A valine ends the chain of this target, a metal-binding protein from Thermoproteota, and lies at one edge of a site that mixes aromatic, aliphatic and polar side chains. A 90-residue minibinder faced that site with its third and fourth helices. All structures and outcomes here came from a structural model, so they are plausible predictions that no experiment has verified.

Target: MGSKISEEDLKKVLTTTAPEKTTDPKKRWVERMVKSAKKYHKICPYFDKKLGNCFIKQLKYEKTTKCDRDGKFEGCPVFIAYLEEKYDQYKSMGGPLPMDFRDLTTLV

Starting binder: SLKRRRVRRSIRRMRRLVRERGMSRMAERAVSNIEKYALRILDGRDVPDNMLYMSQQMELLRSLARKRRGGAELDEEFRKRMREIVAAVQ

Predicted complex (target, then binder):
């Protein structure tokens, strides 16, 4: 069974998507927020150590609210998705984006 | 102090709204936690951490508000009081 994708189509995909994927402003902002969160927190800031729960899962009314990473937020899809939602919220408001994780606490 | 009075006034308004709307114990607890963390910030105690904790409880209260009938207006009322608190602790 041979490939159905031509070299021209593959080249278009690579040329069109590669620069935008590496310069995606949402992804860059999320990476900045993760890096700054690591400066201040060794354990996930949304982890309830007493109950083992994830605050973000609680906000989303998930069936289980337990953190399945024991408070390790590096590479956590729940943490990343929450930051992506925050990005969309800030962009919809039209105001400046926070430049540091701690600045997330001042915008209501 | 003036800042503490502003915080407590905004907290009283939110607590009254929670009670008038018959919201859950979780909402009442969130209001009390916001007050606790706001007062710790005004005392200069672990300010960045307590700002984070306060913001989490504010998000929780807003999430609970949005689930209710007429939740957009309720959420906006909470948001106004929360902005007053954030301004007062800064």
């Amino acid at each position: 069974m041979g490939s159905k994708i031509s070299e021209e189509d593959l080249k278009k995909v690579l040329t069109t998507t590669a620069p935008e994927k590496t310069t995606d402003p949402k992804k860059r902002w999320v990476e900045r927020m993760v890096k700054s969160a690591k400066k201040y927190h060794k354990i996930c800031p949304y982890f309830d150590k007493k109950l083992g729960n994830c605050f973000i899962k609680q906000l989303k009314y998930e069936k289980t609210t337990k953190c399945d990473r024991d408070g390790k937020f590096e590479g956590c899809p729940v943490f990343i998705a929450y930051l992506e939602e925050k990005y969309d919220q800030y962009k919809s408001m039209g105001g400046p984006l926070p430049m540091d994780f701690r600045d997330l606490t001042t915008l209501v | 102090s003036l800042k503490r009075r502003r915080v407590r006034r905004s907290i009283r308004r939110m607590r009254r709204l929670v009670r008038e709307r018959g919201m859950s114990r979780m909402a009442e607890r969130a209001v009390s936690n916001i007050e606790k963390y706001a007062l710790r910030i005004l005392d200069g105690r672990d300010v960045p951490d307590n700002m984070l904790y306060m913001s989490q409880q504010m998000e929780l209260l807003r999430s609970l508000a949005r689930k209710r009938r007429g939740g957009a207006e309720l959420d906006e009322e909470f948001r106004k009081r929360m902005r007053e608190i954030v301004a007062a602790v800064q």

Each trial changed the parent, meaning the best binder up to that point.

Trial 1 put tyrosine in place of Gln56 and leucine in place of Val86. The glutamine had hydrogen-bonded to the backbone of target Pro45 and rested against target Tyr46 and Phe55; the valine had touched target Thr106. Predicted affinity decreased sharply, and no reliable binding pose emerged. Tyrosine may have been too bulky for the glutamine's niche, but either change could have been responsible.

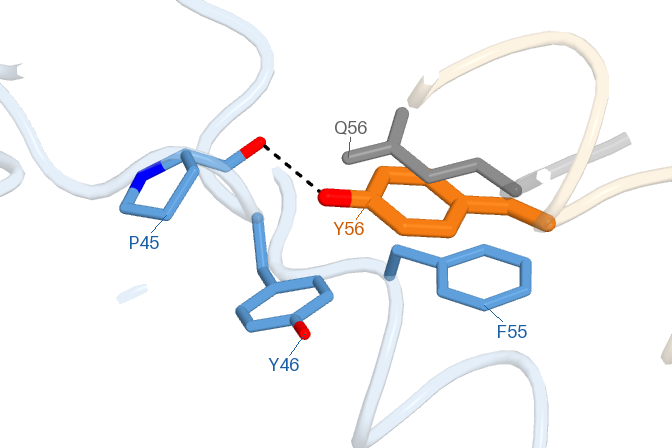
Tyrosine in place of Gln56 near target Pro45, Tyr46 and Phe55, with the old side chain gray, the new one orange and target residues blue. Each close-up shows one of several predicted models, with close polar atoms joined by dashes; the description keeps to bonds found in a majority of the models.

Trial 2 tested arginine in place of Lys67, which lay against target Tyr61. The change was predicted to be neutral, and the parent stayed. Arginine met the same ring, as long cationic side chains often do. Binder Leu64 also settled against Tyr61, while binder Ser63 lost a backbone hydrogen bond to it.

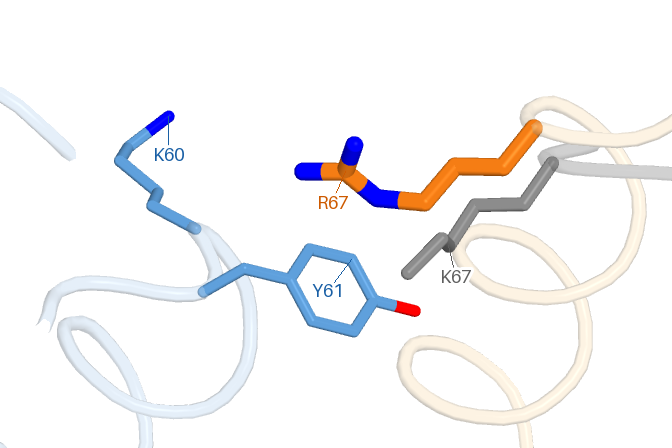
Arginine in place of Lys67, beside target Lys60 and Tyr61.

Trial 3 combined glycine in place of Leu60, which contacted target Phe55 and Leu59, with phenylalanine in place of Arg62, which grazed the target's terminal Val108. The calculation strongly disfavored the pair and could not place the binder with confidence. Glycine removes a hydrophobic side chain and tends to weaken helices, a plausible but unisolated cause.

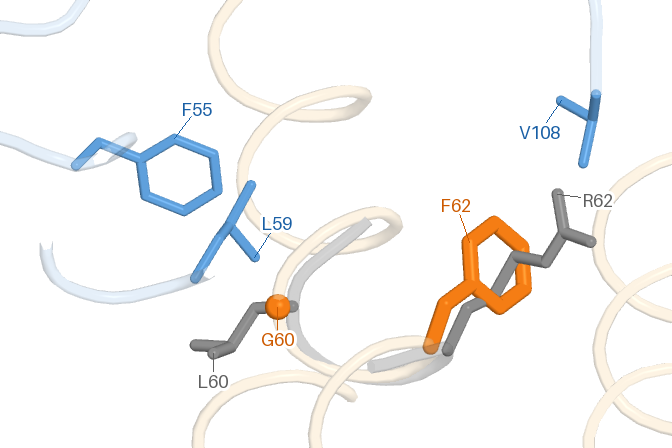
Glycine in place of Leu60 and phenylalanine in place of Arg62, overlaid on the parent's pose, with target Phe55, Leu59 and Val108.

Trial 4 introduced serine in place of Asp49, which had no lasting target contact, and leucine in place of Arg79, which leaned on target Val108 and hydrogen-bonded to its backbone. This was expected to hurt badly, and the pose became uncertain. Leucine cannot donate that bond, though the serine may also have contributed.

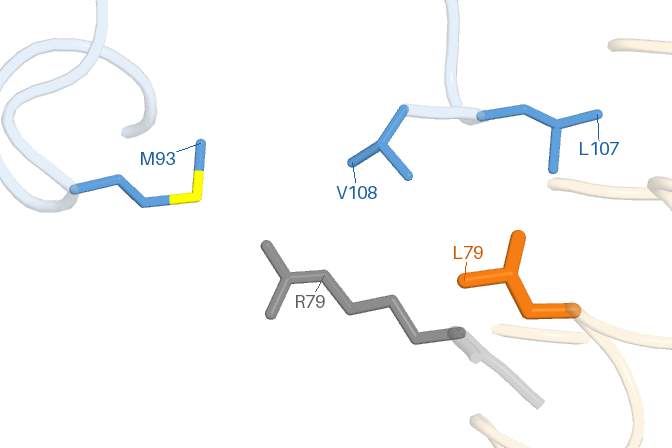
Leucine in place of Arg79, with target Met93, Leu107 and Val108.

Trial 5 used lysine in place of Gln56 and isoleucine in place of Arg79, residues that had bonded to the backbones of target Pro45 and Val108, respectively. The result was computed to be highly unfavorable, with no dependable pose. Disturbing polar anchors on both helices may have been too much.

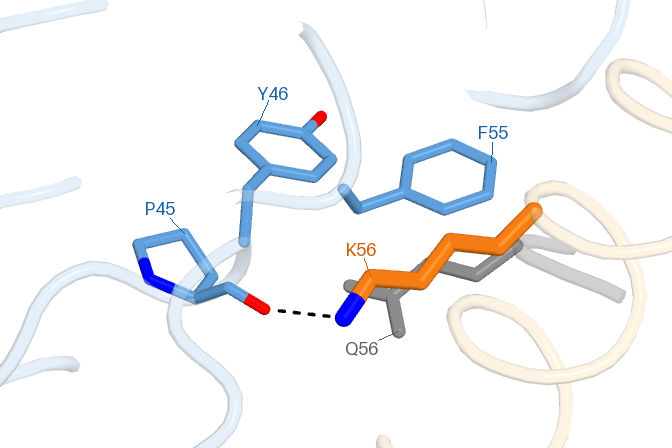
Lysine in place of Gln56, with target Pro45, Tyr46 and Phe55.

Trial 6 placed tryptophan in place of Met51, which touched target Thr105 and Thr106, and asparagine in place of Arg62, at the fringe of target Val108. Predicted affinity decreased. Tryptophan kept only Thr105, and asparagine made no stable contact. Binder Leu52 and Arg83 gained packing, but binder Arg79 lost its hydrogen bond and binder Val86 left Thr106, suggesting that the fourth helix had shifted.

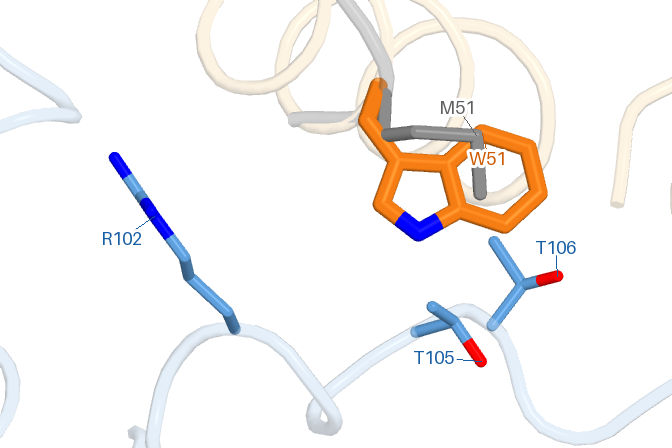
Tryptophan in place of Met51, with target Arg102, Thr105 and Thr106.

Trial 7 paired alanine in place of Leu64, which brushed target Tyr61, with tyrosine in place of Arg83, which hydrogen-bonded to the backbone of target Val108. The pair was predicted to be strongly deleterious and yielded no trustworthy pose. Losing an arginine near the target's chain end was a plausible cause, although the alanine could not be excluded.

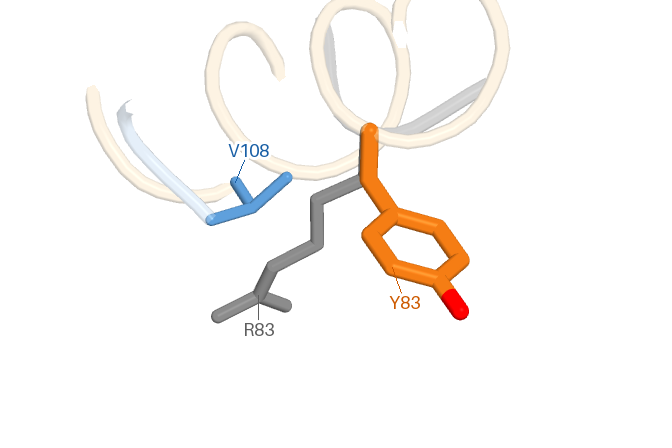
Tyrosine in place of Arg83, beside target Val108.

Trial 8 made a single change, phenylalanine in place of Arg79, the residue that both packed against and bonded to target Val108. The calculation disfavored it heavily, leaving the binder without a settled position. An aromatic ring apparently could not replace the arginine, whose positive charge would suit the carboxylate at a chain's end.

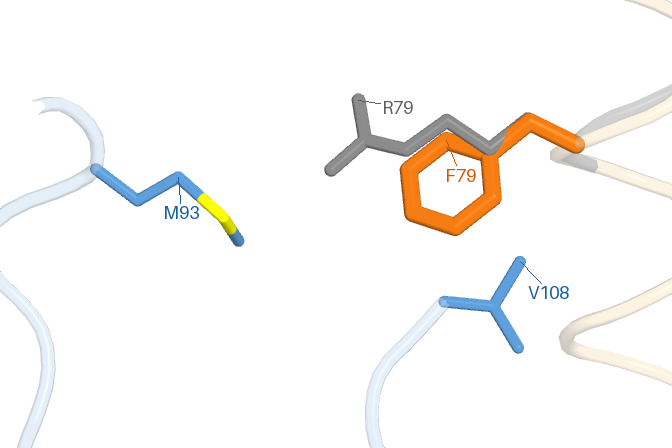
Phenylalanine in place of Arg79, overlaid on the parent's pose, with target Met93 and Val108.

Trial 9 examined leucine in place of Met82, another neighbor of target Val108. Predicted affinity was essentially unchanged, and the parent was retained. Leucine kept the contact, and binder Arg83 added packing against the same valine. Either hydrophobic side chain seemed adequate here.

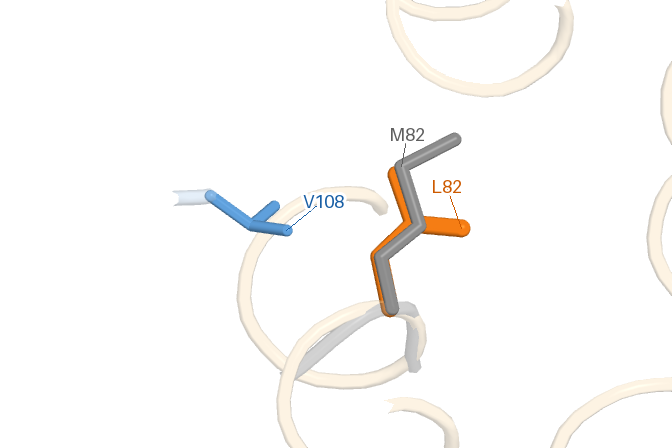
Leucine in place of Met82, beside target Val108.

Trial 10 tried methionine in place of Arg79, again altering the hydrogen-bond donor to target Val108. This was expected to hurt greatly, and no convincing pose was found. Methionine is long and flexible too, so the arginine's charged, polar tip was probably what all its hydrophobic replacements lacked.

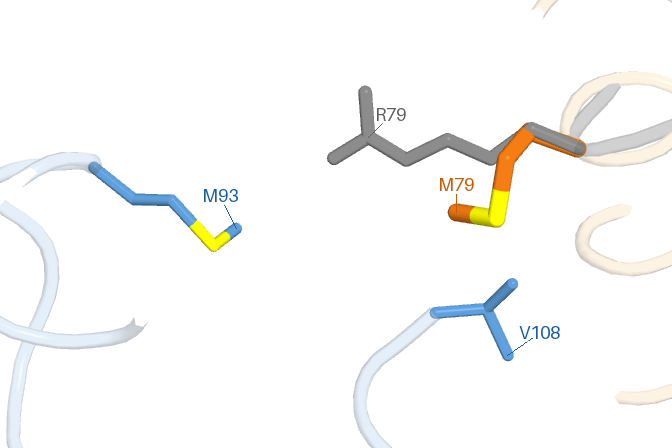
Methionine in place of Arg79, overlaid on the parent's pose, with target Met93 and Val108.

Trial 11 brought tyrosine in place of Met51, which sat on target Thr105 and Thr106, and asparagine in place of Leu64, which skimmed target Tyr61. The combination was computed to be unfavorable. Tyrosine retained only Thr106, asparagine found no steady partner, binder Ser63 lost its hydrogen bonding to Tyr61, and binder Val86 left Thr106. As in trial 6, an aromatic ring may have fitted the threonines poorly, though neither trial isolated it.

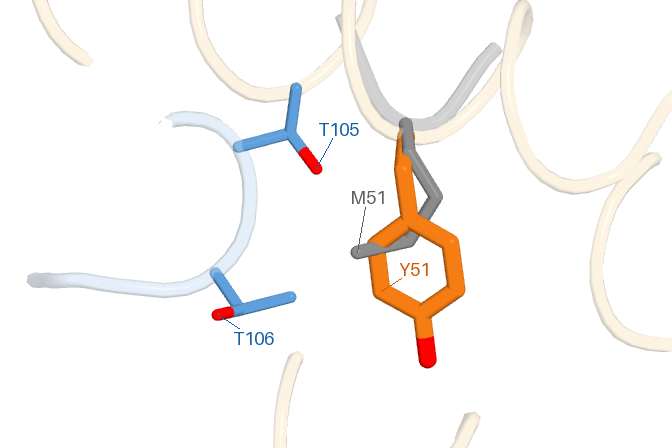
Tyrosine in place of Met51, with target Thr105 and Thr106.

Trial 12 set methionine in place of Glu59 and phenylalanine in place of Ser63. The glutamate had lain against target Phe55 and Leu59 while forming a salt bridge with target Lys86; the serine had hydrogen-bonded to target Tyr61. Predicted affinity increased, and this design became the parent. Methionine nestled among target Tyr46, Phe55, Ile56, Leu59 and Tyr82, while phenylalanine covered target Gln58, Tyr61 and Thr65. Binder Leu52 and Arg62 gained contacts with target Tyr46 and Leu59, respectively, and binder Ser55 and Gln56 gave up some packing. Burying more nonpolar surface probably outweighed the lost polar bonds, but the credit could not be divided between the changes.

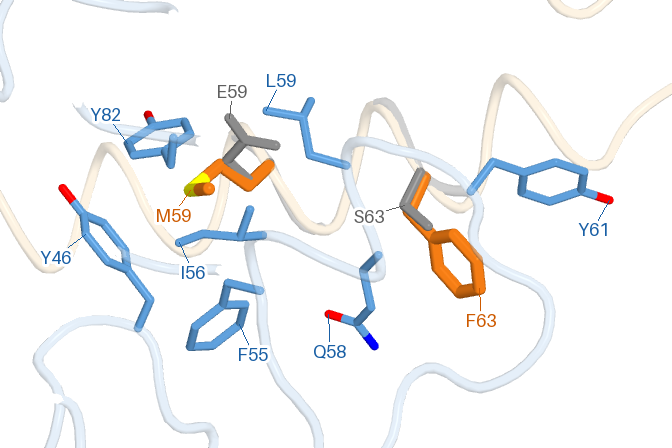
Methionine in place of Glu59 and phenylalanine in place of Ser63, with the old binder overlaid on the new pose, among target Tyr46, Phe55, Ile56, Gln58, Leu59, Tyr61 and Tyr82.

Trial 13 combined tyrosine in place of Gln56, still bonded to target Pro45 and touching target Phe55, with phenylalanine in place of Met82, next to target Val108. The pair was predicted to be severely deleterious, and the pose was unreliable. Every variant lacking Gln56 had fared this way, which suggested that its compact amide mattered, though each carried a second change.

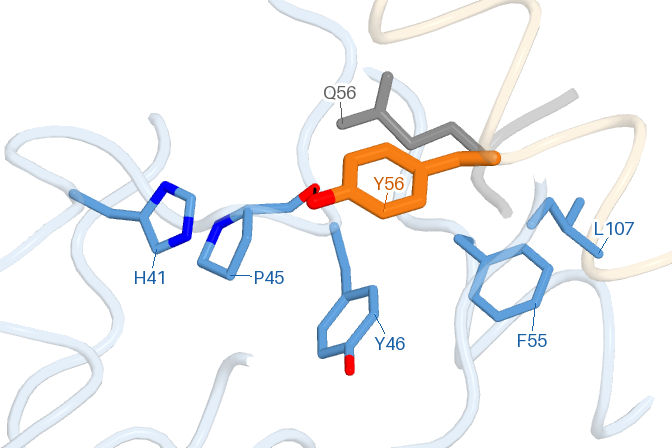
Tyrosine in place of Gln56, with target His41, Pro45, Tyr46, Phe55 and Leu107.

Trial 14 returned to leucine in place of Met82, the contact with target Val108, now in the newer parent. The calculation favored it, and it was carried forward. Leucine touched the same valine, so the contacts did not explain the gain. Given trial 9, its value apparently depended on the surrounding design.

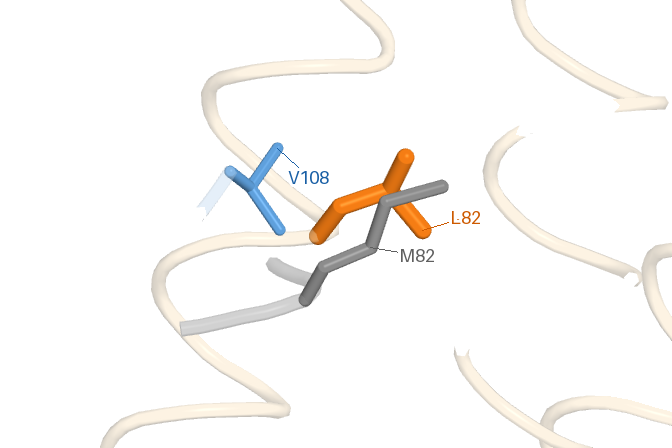
Leucine in place of Met82 in the newer parent, beside target Val108.

Trial 15 put glutamate in place of Asp49, which by now formed a salt bridge with target Arg102, and tyrosine in place of Met54, which only just reached target Thr106. Predicted affinity decreased steeply, with no credible pose. The longer acid may have misaligned the bridge, or the ring may have crowded the interface.

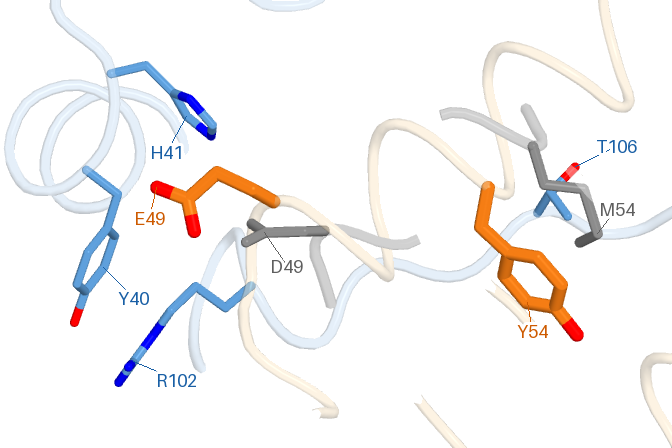
Glutamate in place of Asp49 and tyrosine in place of Met54, with target Tyr40, His41, Arg102 and Thr106.

Trial 16 tested arginine in place of Pro48, which rested against target Arg102. It was computed to be very unfavorable. The arginine formed a salt bridge with target Asp103, but also pressed its positive charge close to Arg102. That repulsion, perhaps with the loss of proline's rigidity, likely outweighed the bridge.

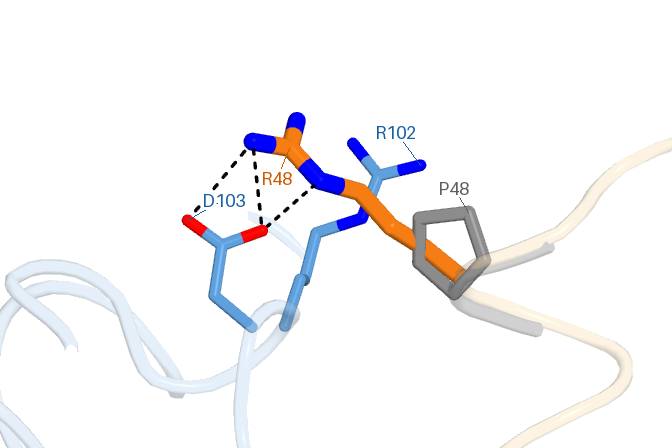
Arginine in place of Pro48, with target Arg102 and Asp103.

Trial 17 joined glycine in place of Leu60, which contacted target Phe55, with arginine in place of Leu82, which contacted target Val108. This was expected to hurt, and the binder adopted a different pose. Glycine only grazed target Phe55, Leu107 and Val108, and arginine had no lasting partner. Removing hydrophobic support from both helices probably let the binder slip.

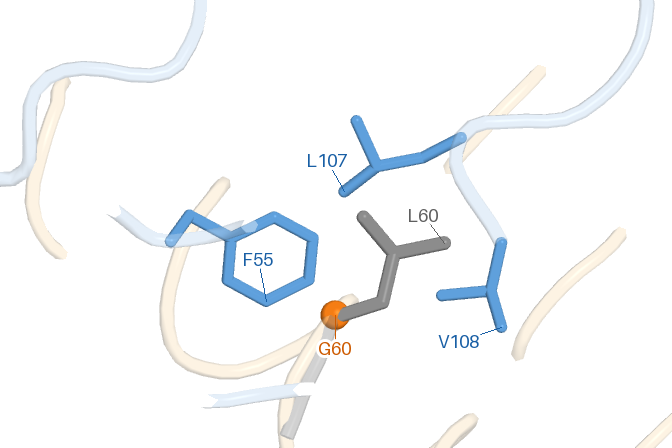
Glycine in place of Leu60, with the old binder overlaid on the new pose, near target Phe55, Leu107 and Val108.

The best design was that of trial 14, carrying Met59, Phe63 and Leu82. Its predicted interface was confident, and the calculation strongly favored it over the start.

Final binder: SLKRRRVRRSIRRMRRLVRERGMSRMAERAVSNIEKYALRILDGRDVPDNMLYMSQQMMLLRFLARKRRGGAELDEEFRKRLREIVAAVQ

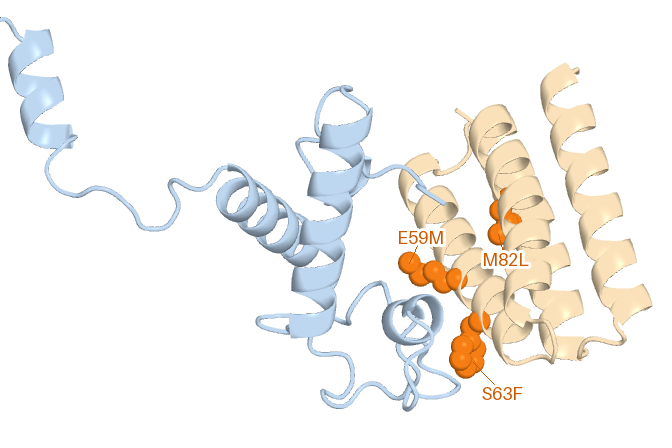
The final complex, with the target pale blue, the binder pale orange and side chains that differ from the start as orange spheres.

For this target, the predictions favored a hydrophobic center: binder Met59 against target Tyr46, Phe55, Leu59 and Tyr82, binder Phe63 beside target Tyr61, and binder Leu60 on Phe55. Either lysine or arginine served at binder position 67. At target Val108, they favored leucine at binder position 82 between Arg79 and Arg83. The evidence was firmest for Arg79, although in the final model it only packed against the valine while Arg83 supplied the hydrogen bond. They also supported keeping binder Gln56 at the backbone of target Pro45, and binder Pro48 and Asp49 beside target Arg102.

The clearest things to avoid were hydrophobic replacements for binder Arg79 and arginine at binder position 48. Glycine at 60, aromatic residues at 51 and replacements for Gln56 were also disfavored, but were seen only alongside other changes.